# Substitutions in a minibinder against an Endozoicomonas hemerythrin-like protein

The target was a hemerythrin-like domain-containing protein from Endozoicomonas, or possibly one domain of it.

Target sequence: MSMLIDRIIKDHEHLTRLLVCLDKEIANYKEGASRRPRLSVIIDALDYLHNYPDSFHHPLESRLLAKLRPRITDTELRQKLEVIEDQHVEISQLTNNLIDRFESIKNDQIIPIDALLADYQRYADLQINHLRLENTCMIPAMQKLLTEEDVAAVTNALNDNPDPLFGAHLWDSYEDLYQFVIGTEKELATA

Starting minibinder, 65 residues: SSREIFEESKGYSDDEIRELIAALFKEYVAEHGEEEQDAYSLETIIRASEGDAKLMLYFFLLFFR

The site on the target was mostly helical. It included nonpolar V20, I128 and L131, charged and polar residues such as E13, R17, D125, R132 and N135, and the C-terminal stretch from E185 to A191. The starting binder engaged it mainly through its third and fourth helices.

All structures and binding outcomes here came from computation, not measurement. Each round compared a variant with the incumbent, the best design up to that point.

## Round 1: F to W at position 6

Binder F6, in helix 1, had no steady contact with the target. The variant with W ranked better and became the incumbent. W6 grazed target L188 and A191, while binder Y58 gained contact with target V20 and binder L62 lost target L19. The larger ring may have reached the target's C-terminus more easily, although such light contact was a tentative explanation.

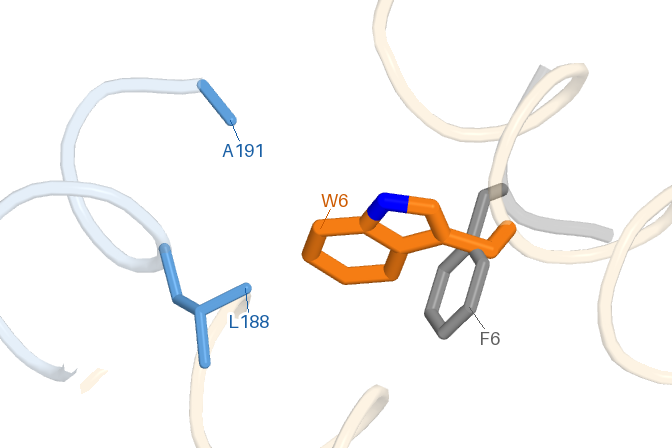
F to W at position 6 near target L188 and A191, with the old side chain gray, the new one orange and target residues blue. The close-ups each come from a single predicted structure, whose polar contacts are dashed; some don't hold up in repeat predictions, and the text doesn't count them.

## Round 2: A to L at position 48, R to M at position 65

Binder A48, in helix 3, lay against target E13 and T16, and the binder's terminal R65 formed a salt bridge with target D125. The double substitution ranked far worse and was dropped. The variant could not be placed reliably on the target. Crowding by leucine was plausible, but the two effects were not separated.

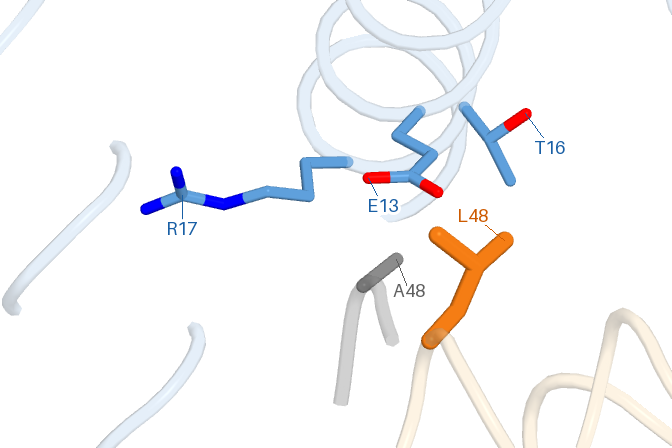
A to L at position 48, with target E13, T16 and R17.

## Round 3: S to N at position 41

Binder S41, in helix 3, only brushed target R132 and N135. Substituting N left the ranking about level, so the incumbent stayed. N41 rested against R132 and hydrogen-bonded to its backbone and to N135, while binder F64 lost contact with R132. That loss, or the cost of removing water from an amide, may have offset the new bonds.

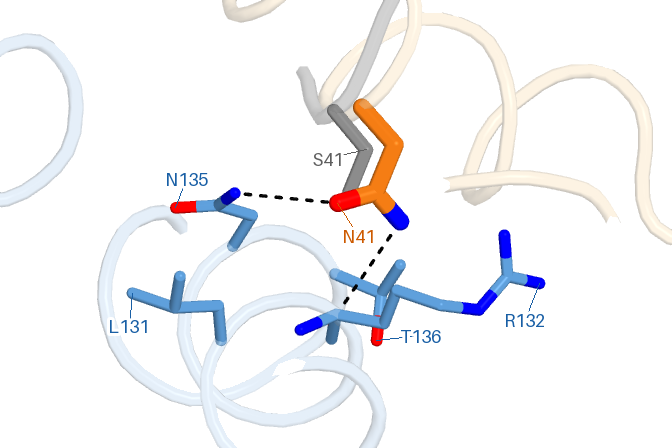
S to N at position 41, with target L131, R132, N135 and T136.

## Round 4: R to W at position 65

Binder R65, the salt-bridge partner of target D125, was now replaced alone. W was predicted to impair binding and was not kept. It found no steady contact, although binder W6 settled against target L188 and binder Y58 hydrogen-bonded to target D23. Trading a charge pair for a very bulky ring without a partner probably carried a cost.

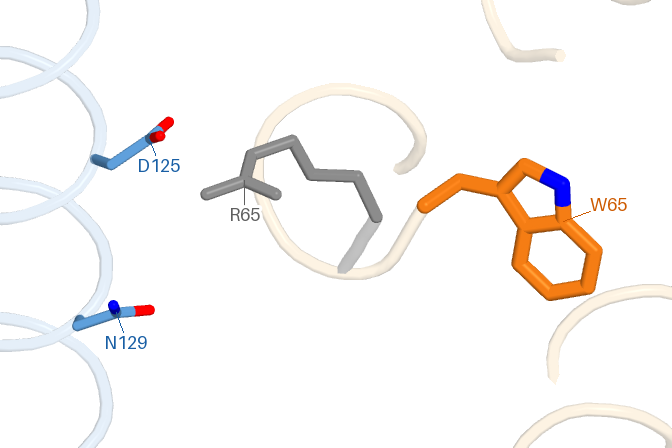
R to W at position 65, with target D125 and N129.

## Round 5: F to R at position 59, L to F at position 62

In binder helix 4, F59 touched target R17 and V20, and L62 touched target V20, D23 and I128. The pair of substitutions was computed to be highly unfavorable and was discarded.

R59 kept those neighbors and formed a salt bridge with target E185, but brought its positive charge close to R17. F62 added target L19. Elsewhere, binder A48 and F63 lost target T16, binder D52 lost target A189, and binder K10 gained target A191. Charge repulsion, extra bulk at 62, or both could have unsettled the interface.

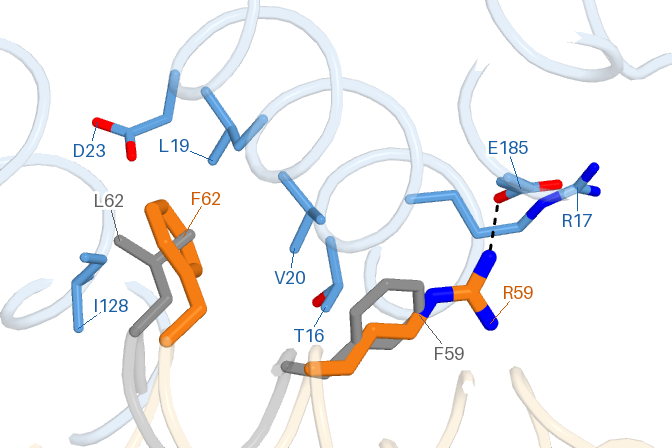
F to R at position 59 and L to F at position 62, with target R17, L19, V20, D23, I128 and E185.

## Round 6: Y to F at position 40

Binder Y40, in helix 3, leaned on target N135 and P140. Removing its hydroxyl made little difference to predicted binding, and Y was retained. F40 kept N135 but lost P140, while binder W6 and K10 gained packing against target L188 and A191, respectively. The hydroxyl appeared to contribute little.

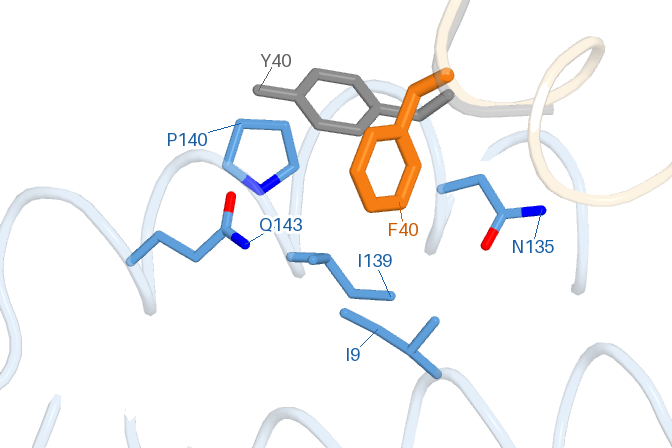
Y to F at position 40, with target I9, N135, I139 and P140.

## Round 7: T to V at position 44, Y to E at position 58

Binder T44, in helix 3, contacted target E13, and binder Y58, in helix 4, covered target V20 and L188. This variant ranked worse, leaving the incumbent in place. V44 still touched E13. E58 kept L188 and formed a salt bridge with target K24, but lost V20. Binder R47 also lost its salt bridge to E13, while binder L62 gained target L19. The new charge pair may not have repaid the losses, though neither substitution could be blamed alone.

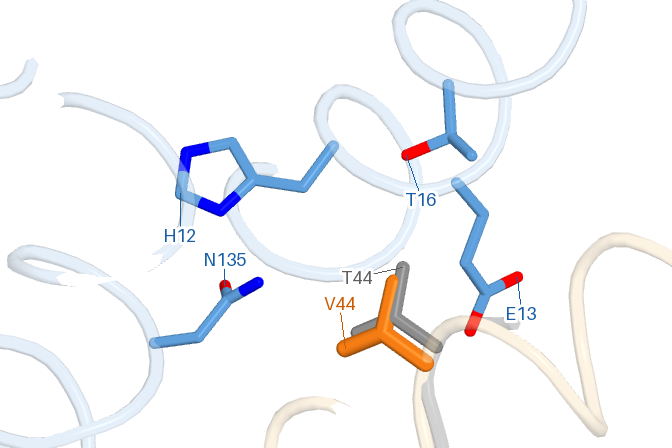
T to V at position 44, with target H12, E13, T16 and N135.

## Round 8: K to I at position 54

Binder K54, in helix 4, lay along target A189 and A191 and hydrogen-bonded to the A191 backbone. Isoleucine was predicted to impair binding severely and was rejected. No dependable arrangement of the complex emerged. The long, amine-tipped lysine probably secured the target's C-terminus in a way that a branched hydrocarbon could not.

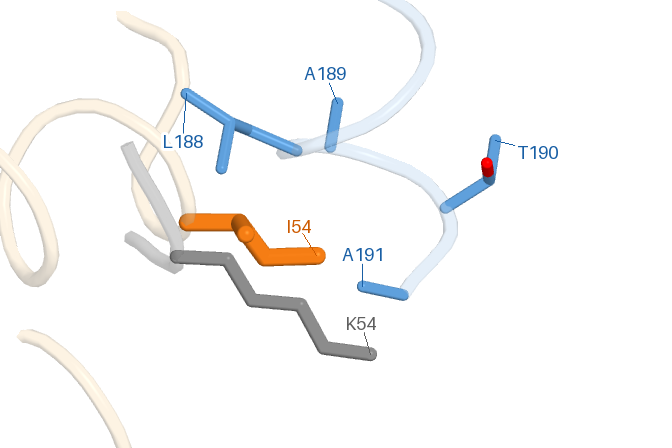
K to I at position 54, with target L188, A189, T190 and A191.

## Round 9: D to W at position 52

Binder D52, in the loop before helix 4, touched target A189. With W there, the design ranked far worse and was set aside. Its placement was too uncertain to assign contacts. A large ring may have distorted a turn suited to short, polar aspartate.

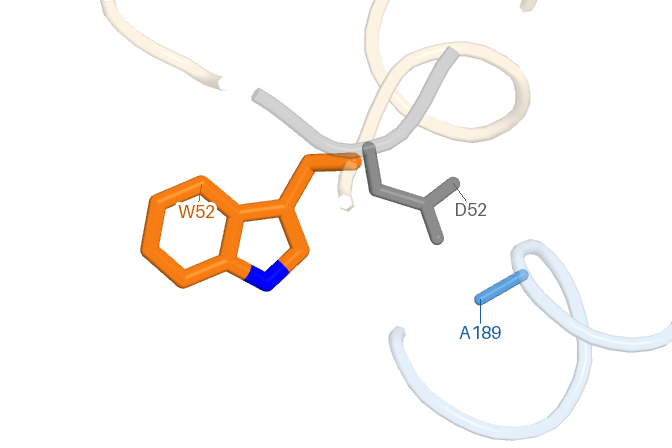
D to W at position 52, overlaid on the incumbent's pose, with target A189.

## Round 10: A to K at position 48, Y to F at position 58

Binder A48 sat against target E13 and T16, and binder Y58 against target V20 and L188. Together the substitutions were computed to be strongly unfavorable, and neither was kept. The model gave no trustworthy binding geometry. Lysine might have lacked room despite the opposite charge of E13, but an effect of F58 could not be excluded.

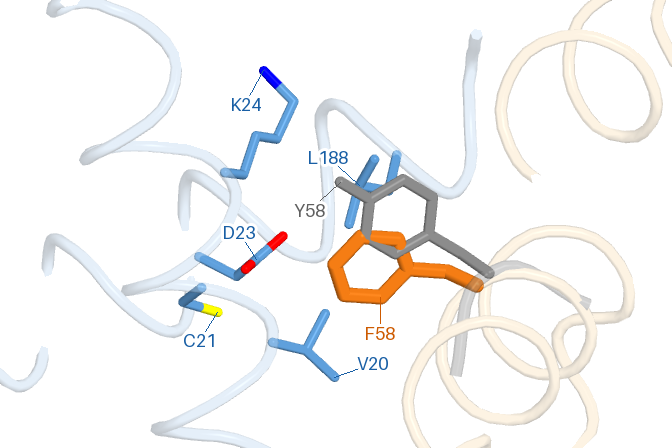
Y to F at position 58, overlaid on the incumbent's pose, with target V20, D23, K24 and L188.

## Round 11: A to E at position 48

Binder A48, facing target E13 and T16, was next changed by itself. The variant ranked far worse, so alanine stayed. Again the binder had no reliable position. Repulsion from E13 may have contributed, but lack of space was the simplest reading of the nonpolar, positive and negative replacements taken together.

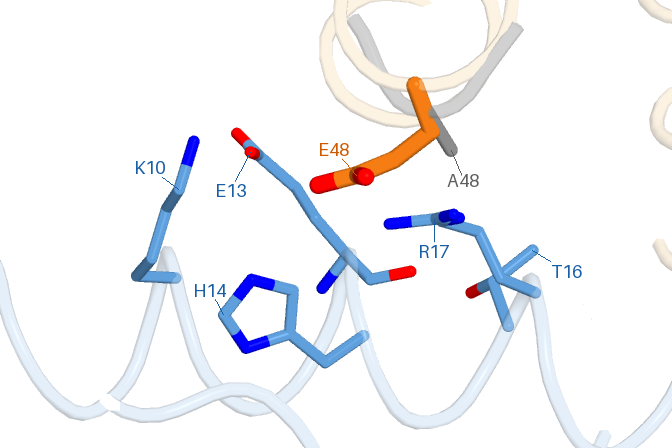
A to E at position 48, overlaid on the incumbent's pose, with target E13, T16 and R17.

## Round 12: F to M at position 59, L to M at position 62

Binder F59 and L62 shared target V20, with F59 also on target R17 and L62 on target D23 and I128. The two methionines were predicted to improve binding and were carried forward. Both kept those contacts, M59 adding target T16 and M62 adding target L19. Binder W6 packed against target L188, and binder Y58 hydrogen-bonded to D23. Flexible, uncharged side chains may have fitted this surface better, though their individual shares were unresolved.

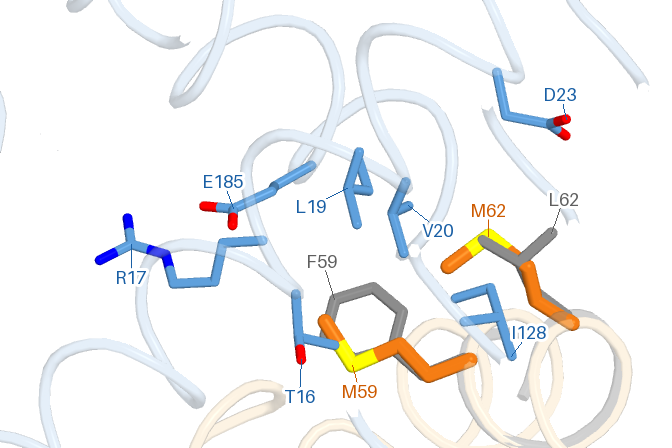
F to M at position 59 and L to M at position 62, with target T16, R17, L19, V20, D23 and I128.

## Round 13: R to Y at position 65

Binder R65 still paired with target D125. The Y variant ranked about the same and was not adopted. Y65 made no lasting contact, and binder M62 lost target D23. The salt bridge thus seemed dispensable here. The contacts did not explain why Y was tolerated when W, in an earlier incumbent, was not.

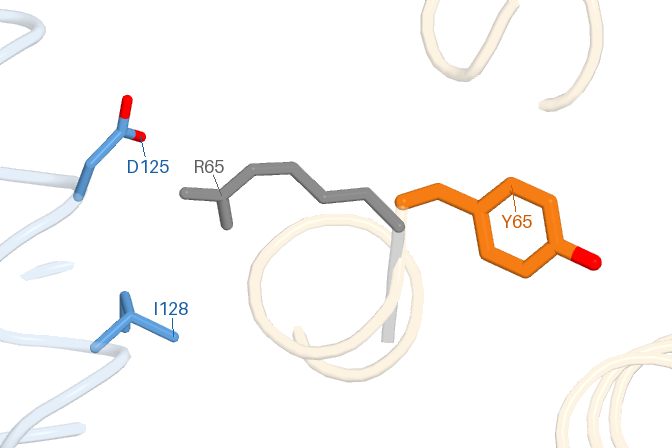
R to Y at position 65, with target D125 and I128.

## Round 14: M to V at position 62

Binder M62 reached target L19, V20, D23 and I128. The change to V was computed to be favorable, giving a new incumbent. V62 touched only V20. Binder Y28, Y40 and Y58 gained packing against target R132, T136 and K24, respectively, while Y58 lost its hydrogen bond to D23 and binder M59 lost target T16. A smaller side chain may have let the rest of the binder seat better.

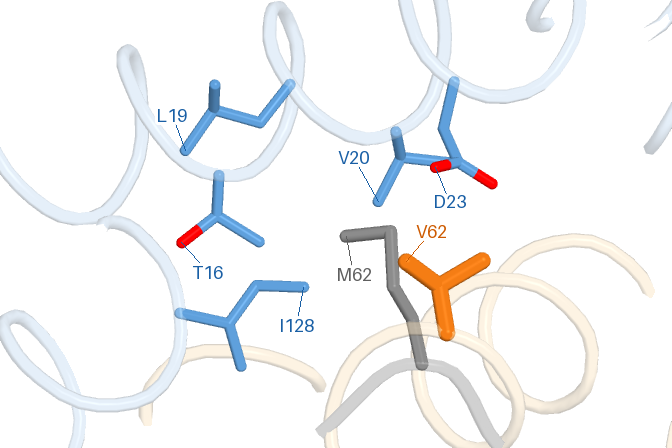
M to V at position 62, with target L19, V20, D23 and I128.

## Round 15: Q to N at position 37, D to F at position 52

Binder Q37, in helix 3, touched target T136, and binder loop residue D52 touched target A189. The combination ranked far worse, and the incumbent stood. No convincing complex was obtained. The result echoed round 9 and suggested trouble with an aromatic ring at 52, although shortening residue 37 could also have mattered.

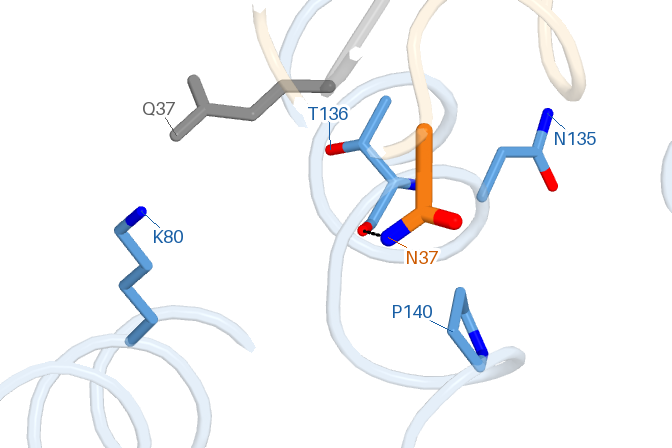
Q to N at position 37, with target K80, N135, T136 and P140.

## The best design and what the predictions favored

The round 14 variant was the best overall and ranked far better than the start. It carried F to W at position 6, F to M at position 59 and L to V at position 62, and its interface was predicted with confidence.

Final sequence: SSREIWEESKGYSDDEIRELIAALFKEYVAEHGEEEQDAYSLETIIRASEGDAKLMLYMFLVFFR

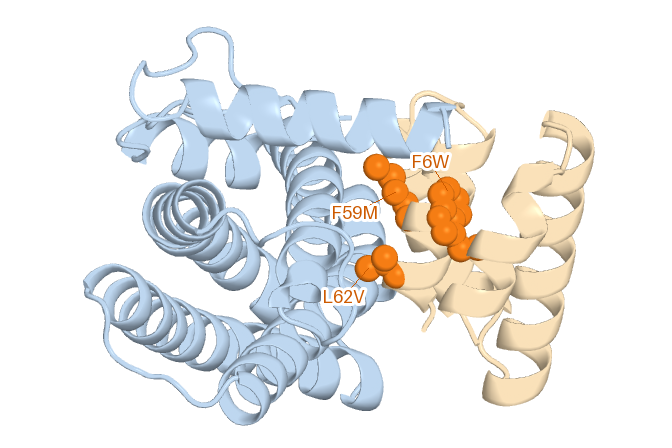
The final complex, with the target pale blue, the binder pale orange and side chains that differ from the start as orange spheres.

The predictions favored a largely nonpolar face on binder helix 4, with Y58, M59 and compact V62 around target V20, and F63 against target T16, I128, L131 and R132. Polar contacts flanked it: binder Y28 and D38 held target R132, binder T44 hydrogen-bonded to target N135, and binder R47 paired with target E13. Near the target's C-terminus, the preferred binder residues were a large ring at 6, aspartate at 52 and lysine at 54.

The clearest things to avoid were enlarging binder A48, placing an aromatic ring at 52 and giving up the lysine at 54. Tryptophan at 65 also ranked worse, as did charges at 58 or 59, though those charges were tested only alongside other substitutions. Overall fit appeared to matter more to predicted binding than an extra hydrogen bond or salt bridge.